The target is a putative cobalt-precorrin-6B C(15)-methyltransferase (decarboxylating) from Methanosarcinales, possibly a single domain of it.

Target sequence: MGLRGVPTKEEVLAIALFKLALKGDDIVLDIGCGTGTVSLAVSNYVKKVVAIDRRREAIDVASAKIRGSENIELMEGEAKDLIPEIKSFNKAFVGGTGGLEDVLKLIRRCETIVVNAARIEVASQAVETMKDLRIFKEALIINVSKSYDLAGGIAFRSLNPVFMVVGGCL

Starting nanobody, numbered sequentially along the chain: QVQLQESGGGLVQPGGSLRLSCIASGRPFIIYRMGWFRQVPGKERTFVSGITANGGNTYYVNSVKGRFTISRDRAKNTVYLQMNSLKPEDTAVYYCAARGLTEGYQYWGQGTQVTVSS

In silico complex, binder last:
Amino acid sequence: MGLRGVPTKEEVLAIALFKLALKGDDIVLDIGCGTGTVSLAVSNYVKKVVAIDRRREAIDVASAKIRGSENIELMEGEAKDLIPEIKSFNKAFVGGTGGLEDVLKLIRRCETIVVNAARIEVASQAVETMKDLRIFKEALIINVSKSYDLAGGIAFRSLNPVFMVVGGCL
Amino acid sequence: QVQLQESGGGLVQPGGSLRLSCIASGRPFIIYRMGWFRQVPGKERTFVSGITANGGNTYYVNSVKGRFTISRDRAKNTVYLQMNSLKPEDTAVYYCAARGLTEGYQYWGQGTQVTVSS
């Protein structure tokens, strides 16, 4: 998933940052952090990021990429097992994880939760779980088309859609 | 291409002070974080201090907390490192570094020597 996943596109990242409504005193979980793209972006705006991935290969890549970012803590392991050990957090980004339902239950008290999914069935599970927990706010389908040069003019290539599910404690 | 140029290094006695400056130039690049690293010959560069774009969150390695202060002048694209109560173990080449939104530190200055000698 993380090593095979596509890094979060900058347009999708921009929307995620907007939905998270980051503040300087926030402590943010990056669940399924992959190569650390979201963690690095969020770290520019908040007090601390706790980035979680179960895959050692992802943690190794993220560790090298985030070197010198003192406000990012990397954790290797299953999110459902690690989250109970984290003392404080108020916002979360979920890029990918096993046990999505269990993870959402553990983070249900977050002020804001953003789930990015490439697969509709994952997005559906996020929506249903958040509704059951009474924390669902909205779901988006994000379609981006990027320009490229074609014979001295401009043509467009569509990117794969991203499903984004937003929730949080009301 | 981001270009970083440090200045302000030199020779100073233990207990003295120096102020390092780093001017960032070049385009098109948005700098989201800047920092200072230092390197002693034969060892890897190590983090000293960093500052974020969004509100002046600042970070320091434990050995310099209370002695060093990082600051940024966004209008001049300049970051400063005020170094007080300098110790011989602070002797190193100091490098300014910068990163974008989603990247680690990837732009580096050429370094400025700081020597603390009794």

Every structure and binding outcome described here comes from computer prediction, and none has been measured.

## Variant 1

What happens when the starting nanobody receives alanine in place of Arg33, in CDR1, and serine in place of Glu103, in CDR3?

Predicted affinity is higher. The starting design has no reliable placement on the target, whereas this variant settles with Ala33 grazing the target's Asn44 and Ser103 lightly touching its Leu40 and Lys65. Removing long, charged side chains may let the loops approach the surface, though neither edit can be credited alone. Both are carried forward in the template, the best design so far, on which each new variant is built and against which it is judged.

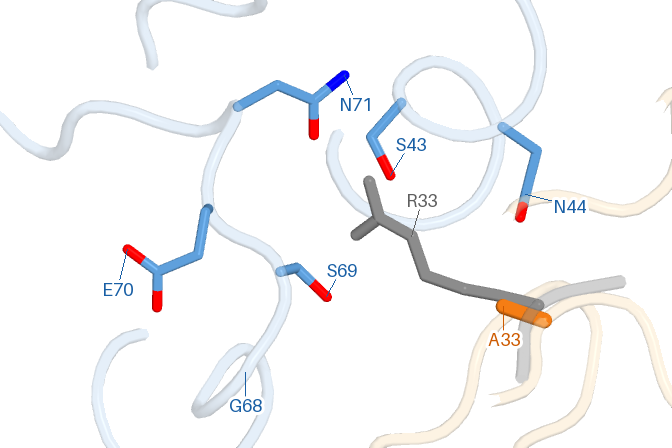
Alanine in place of Arg33 near the target's Ser43, Asn44 and Gly68 to Asn71, with the old side chain gray, the new one orange and target residues blue. Here and below, any dashes link polar atoms that lie close in one sampled model; a bond that most other predictions lack is treated as absent in the text.

## Variant 2

How does the template respond to lysine in place of Tyr32, in CDR1?

Predicted affinity is much lower. Tyr32 rests against the target's Asn44, and with lysine the binder has no dependable position. A flexible, charged chain probably cannot replace the broad, flat surface of the ring. Tyrosine stays.

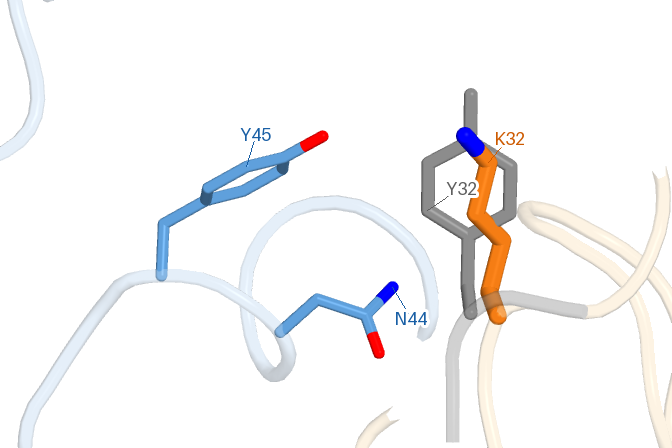
Lysine in place of Tyr32, beside the target's Asn44 and Tyr45.

## Variant 3

What is the effect of histidine in place of Thr102, in CDR3?

The edit gives a much lower predicted affinity and is dropped. Thr102 nestles against Thr37 in a target helix, while its backbone hydrogen-bonds to the target's Lys65. With histidine, no clear binding arrangement emerges. The imidazole ring may be too bulky for a site that suits compact threonine.

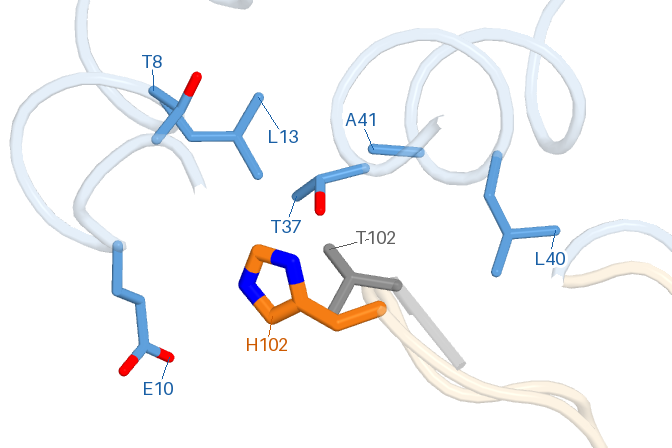
Histidine in place of Thr102, with the target's Leu13, Thr37, Leu40 and Ala41 among the residues drawn.

## Variant 4

What follows from glycine in place of Ser103, in CDR3?

Predicted affinity is far lower, so serine remains. Ser103 only brushes the target's Leu40 and Lys65, yet without it the complex becomes uncertain. Such light contact does not explain the loss. One possibility is that glycine, next to the binder's existing Gly104, leaves the loop too flexible.

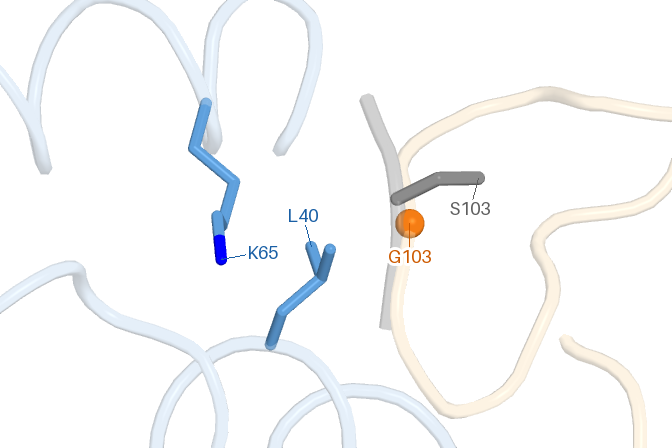
Glycine in place of Ser103, near the target's Leu40 and Lys65.

## Variant 5

How does phenylalanine in place of Tyr105, in CDR3, compare with the template?

Its predicted affinity is lower. Tyr105 lies against Gly68 in a target loop, and the phenylalanine variant cannot be placed with confidence. Only the hydroxyl has been removed, which suggests that the ring's polar tip matters, although it has no hydrogen bond to the target in this template. The edit is not kept.

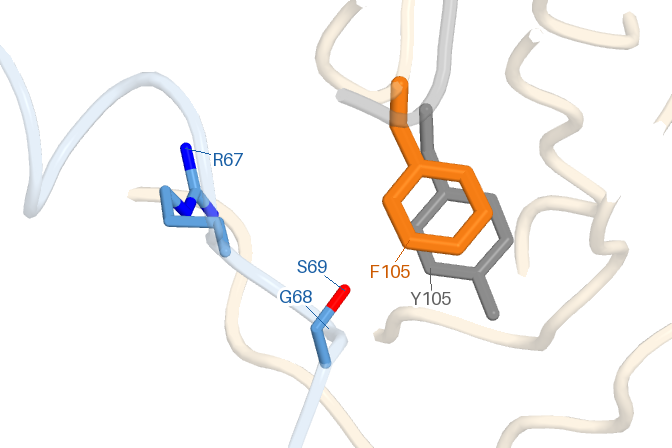
Phenylalanine in place of Tyr105, near the target's Arg67, Gly68 and Ser69.

## Variant 6

What comes of combining arginine in place of Gly104 with threonine in place of Tyr105, both in CDR3?

Together they make predicted affinity much lower, and both are discarded. In the template, Gly104 skims the target's Leu40 and Lys65, and Tyr105 leans on its Gly68. The variant finds no settled position. Arginine could crowd the site or repel Lys65, and threonine lacks the reach of tyrosine, but their effects cannot be separated.

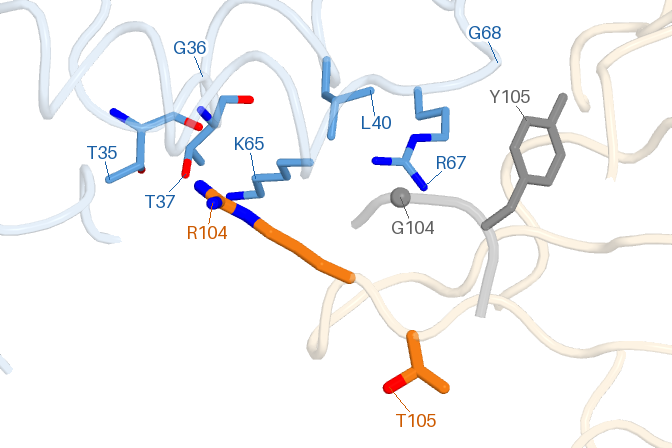
Arginine in place of Gly104 and threonine in place of Tyr105, laid onto the template's pose near the target's Thr37, Leu40, Lys65, Arg67 and Gly68.

## Variant 7

Where does glutamate in place of Tyr59, in CDR2, leave the design?

It leaves predicted affinity much lower. Tyr59 sits against the target's Glu70 and Asn71 and hydrogen-bonds to Asn71. With glutamate, the placement is unreliable. Losing the ring and bringing a negative charge close to Glu70 are both plausible causes. The template keeps Tyr59.

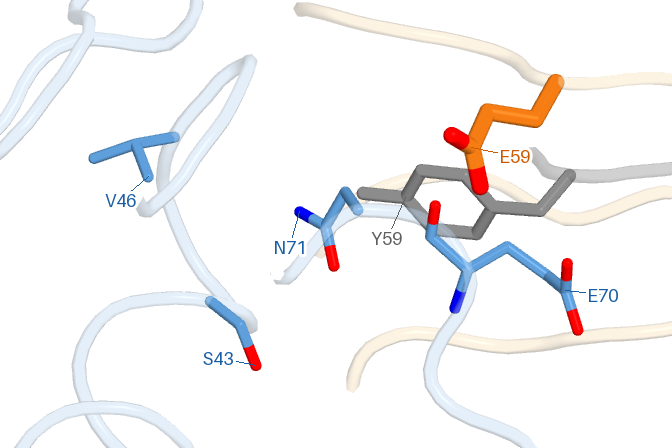
Glutamate in place of Tyr59, near the target's Ser43, Val46, Glu70 and Asn71.

## Variant 8

What does glutamine in place of Tyr105 do in CDR3?

Predicted affinity is again much lower, and tyrosine is retained. Where Tyr105 meets the target's Gly68, glutamine yields no convincing complex. It offers a polar end without a ring, while phenylalanine offers a ring without a polar end, so the position seems to benefit from having both.

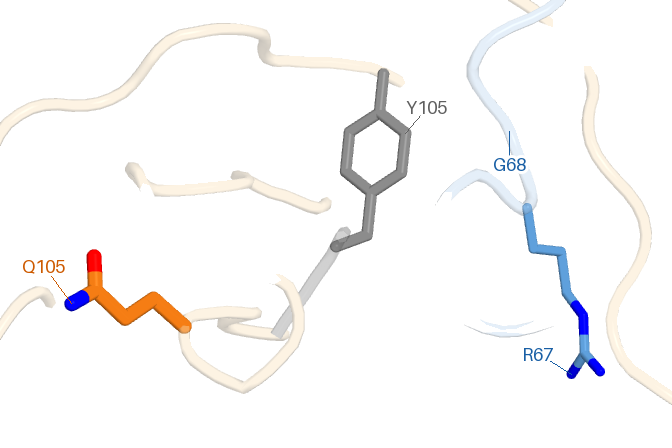
Glutamine in place of Tyr105, laid onto the template's pose beside the target's Arg67 and Gly68.

## Variant 9

How does the design fare with asparagine in place of Thr102, in CDR3?

Predicted affinity is far lower than the template's. Thr102 fits against the target's Thr37 and bonds through its backbone to Lys65, but with asparagine the binder's position is unresolved. Asparagine is smaller than histidine, so bulk alone is an unlikely explanation. Both lack threonine's methyl group and its branching next to the backbone, which may aid packing or shape the loop. Threonine stays.

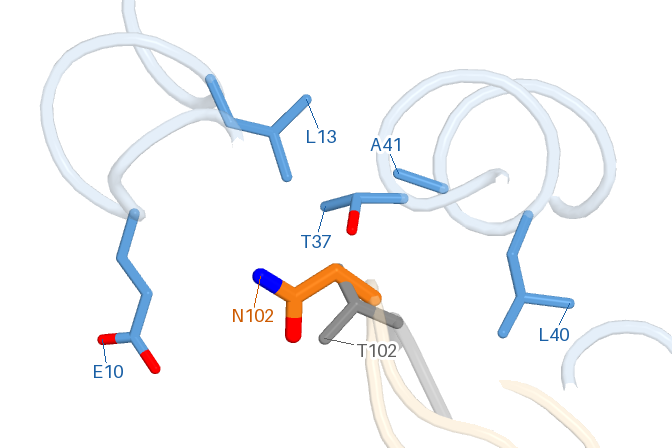
Asparagine in place of Thr102, near the target's Glu10, Leu13, Thr37, Leu40 and Ala41.

## Variant 10

What results from threonine in place of Pro28, in CDR1?

The result is a higher predicted affinity. Neither residue makes lasting contact with the target, and elsewhere the binder's Arg99 loses its hydrogen bond to the target's Ser69, so the contacts do not account for the gain. Releasing proline's backbone constraint may let CDR1 take a more suitable shape. Thr28 joins Ala33 and Ser103 in the template.

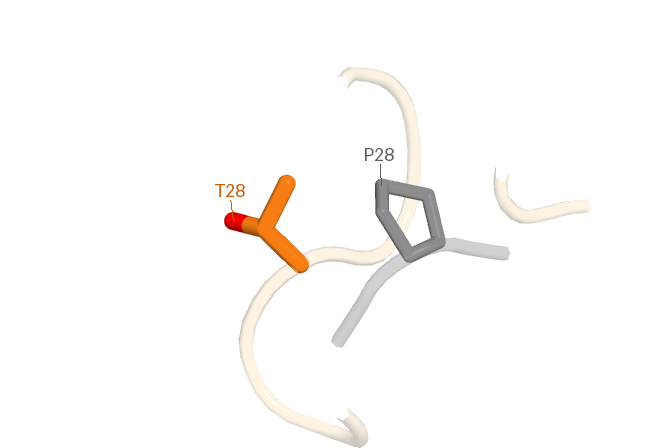
Threonine in place of Pro28, with no target residue close enough to be drawn.

## Variant 11

With Thr28 present, what is the effect of lysine in place of Tyr32?

Predicted affinity is much lower here too. The CDR1 tyrosine now lies against both Asn44 and Tyr45 of the target, and lysine again leaves the complex poorly defined. The ring appears well suited to covering this part of the helix, and it is kept.

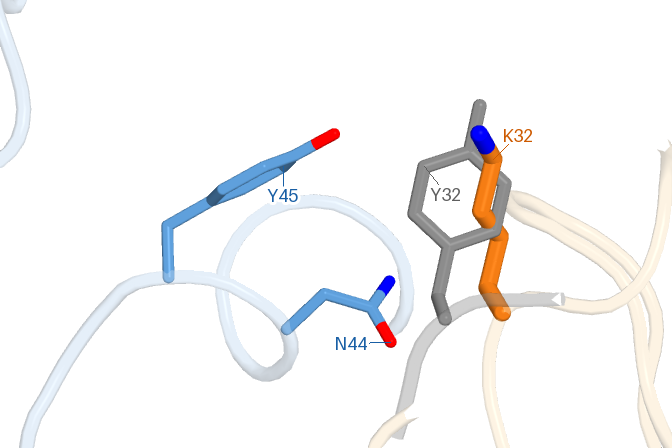
Lysine in place of Tyr32 in the Thr28 template, beside the target's Asn44 and Tyr45.

## Variant 12

What happens with asparagine in place of Gly100, in CDR3?

This variant has a much lower predicted affinity and is set aside. Gly100 makes only glancing contact with the target's Asn44, but the asparagine version has no trustworthy placement. The loop may need a backbone bend that glycine adopts easily, or there may be little room for a side chain.

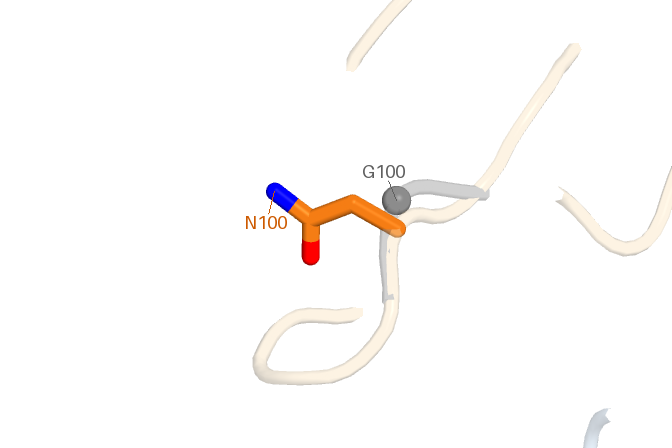
Asparagine in place of Gly100, with no target residue near enough to appear.

## Variant 13

How do isoleucine in place of Thr28, in CDR1, and serine in place of Ala53, in CDR2, perform together?

Predicted affinity is lower for the pair. Position 28 stays clear of the target with either residue. Ala53 rests on the target's Asn44 and shares a backbone-to-backbone hydrogen bond with it, whereas Ser53 holds no persistent contact. The binder's Arg99 also trades a hydrogen bond to the backbone of the target's Leu40 for one to Ser69. Weaker engagement of the helix may explain the decline, but neither edit is isolated, and neither is kept.

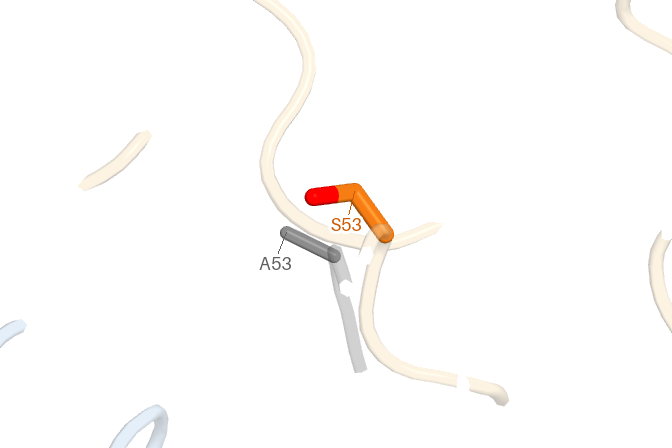
Serine in place of Ala53, with the old binder laid onto the new pose and no target residue close enough to be drawn.

## Variant 14

What changes with aspartate in place of Gly56, in CDR2?

Predicted affinity is much higher. Gly56 has no consistent contact with the target, while Asp56 reaches Gly24 in a target loop. In CDR3, the binder's Tyr105 also comes to lie against the target's Glu70. The added contacts may contribute, as may a stiffer CDR2, but no salt bridge appears that would single out the negative charge. Asp56 becomes part of the template.

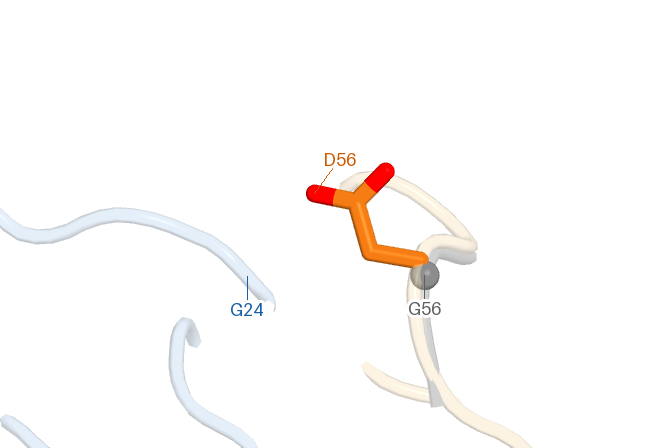
Aspartate in place of Gly56, beside the target's Gly24.

## Variant 15

How does this template respond to serine in place of Gly100, in CDR3?

Predicted affinity is far lower. The backbone of Gly100 now hydrogen-bonds to the target's Asn44, which Ser100 merely grazes. The binder's Leu101 also loses its backbone hydrogen bond to Asn44, and Ala53 no longer rests against that residue. As with asparagine, adding a side chain seems to disturb the close fit of the loop. Glycine remains.

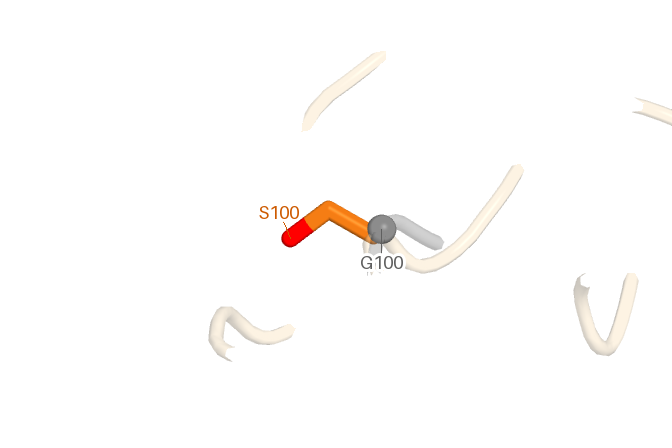
Serine in place of Gly100, with no target residue within drawing range.

## Variant 16

What is the outcome of lysine in place of Tyr32, in CDR1, together with serine in place of Gly100, in CDR3?

The combination gives a much lower predicted affinity. In the template, Tyr32 covers the target's Asn44 and Tyr45, and the Gly100 backbone bonds to Asn44. The variant has no reliable placement. Each edit has been unfavorable alone, and there is no sign that they compensate for each other. Neither goes forward.

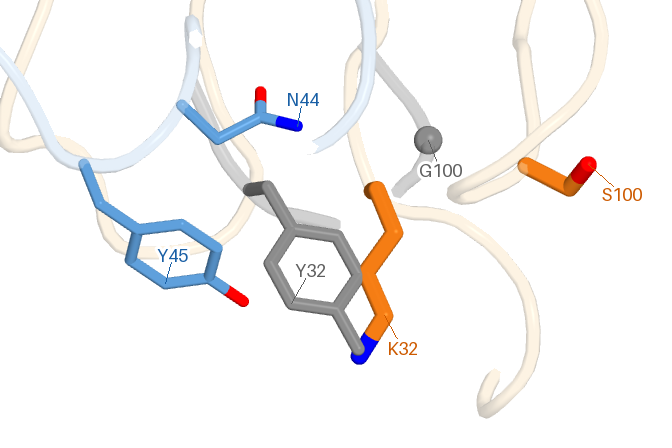
Lysine in place of Tyr32 and serine in place of Gly100, with the target's Asn44 and Tyr45.

## Variant 17

What does lysine in place of Tyr32 do on its own, now that Asp56 is present?

Once more, predicted affinity is much lower. With the ring that lies against the target's Asn44 and Tyr45 gone, the binder's position becomes uncertain. The same result in successive templates suggests that gains elsewhere do not make up for this edit. Tyr32 stays.

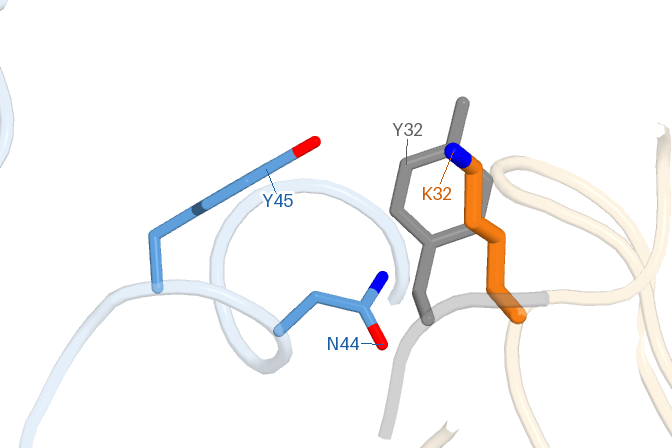
Lysine in place of Tyr32 in the Asp56 template, beside the target's Asn44 and Tyr45.

## Variant 18

How does valine in place of Ala53, in CDR2, affect the design?

Predicted affinity is about the same. Ala53 lies against the target's Asn44 and Tyr45 and forms a backbone-to-backbone hydrogen bond with Asn44. Valine preserves that bond and the Tyr45 contact, though it no longer nestles against Asn44. The position seems to tolerate a slightly larger nonpolar side chain while the backbone bond holds. The template keeps alanine.

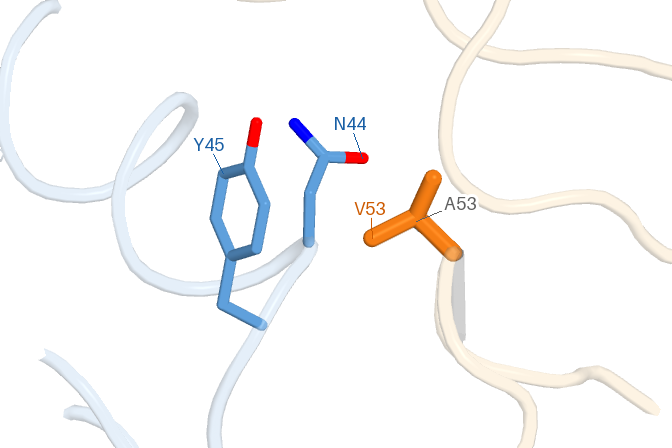
Valine in place of Ala53, beside the target's Asn44 and Tyr45.

## What the target wants

The best design overall is variant 14, carrying Thr28, Ala33, Asp56 and Ser103. Its predicted affinity is much higher than that of the starting nanobody, and its interface is modelled with confidence.

Final sequence: QVQLQESGGGLVQPGGSLRLSCIASGRTFIIYAMGWFRQVPGKERTFVSGITANGDNTYYVNSVKGRFTISRDRAKNTVYLQMNSLKPEDTAVYYCAARGLTSGYQYWGQGTQVTVSS

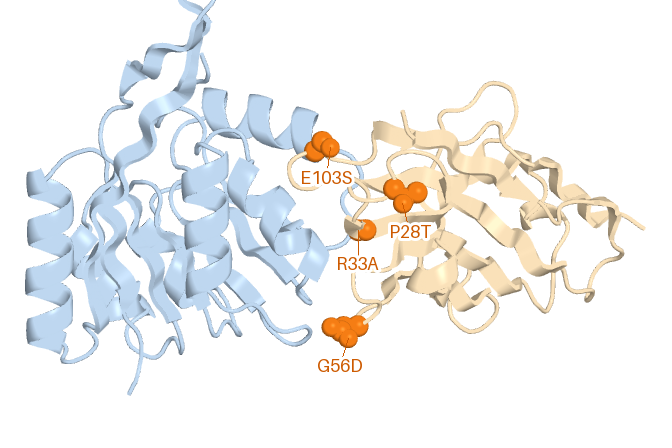
The whole final complex, with the target pale blue, the binder pale orange and the side chains that differ from the start as orange spheres.

The predictions favor a binder that brings its backbone close to the target's Asn44, which receives hydrogen bonds from the backbones of Ala33, Ala53, Gly100 and Leu101. Around this center they favor alanine at binder position 33, alanine or valine at 53, glycine at 100, and tyrosine at 32 to cover Asn44 and Tyr45. Along the same helix, the binder's Arg99 hydrogen-bonds to Ser43, Leu101 engages Ala41, and compact, branched Thr102 fits against Thr37.

On the target's loops, the predictions favor tyrosine's combination of ring and hydroxyl. The binder's Tyr59 lies against Glu70 and Asn71 and hydrogen-bonds to Asn71 and to the backbone at Val46 and Lys47, while Tyr105 both rests on and hydrogen-bonds to Glu70. Aspartate at 56 extends the interface to the target's Gly24. The binder's Phe47, Thr52 and Asn57 also make contact, but no variant tests them. Threonine at 28 and serine at 103 are favored for reasons that may lie in loop shape.

The predictions argue against lysine at binder position 32, glutamate at 59, even a small side chain at 100, histidine or asparagine at 102, glycine at 103, and phenylalanine or glutamine at 105.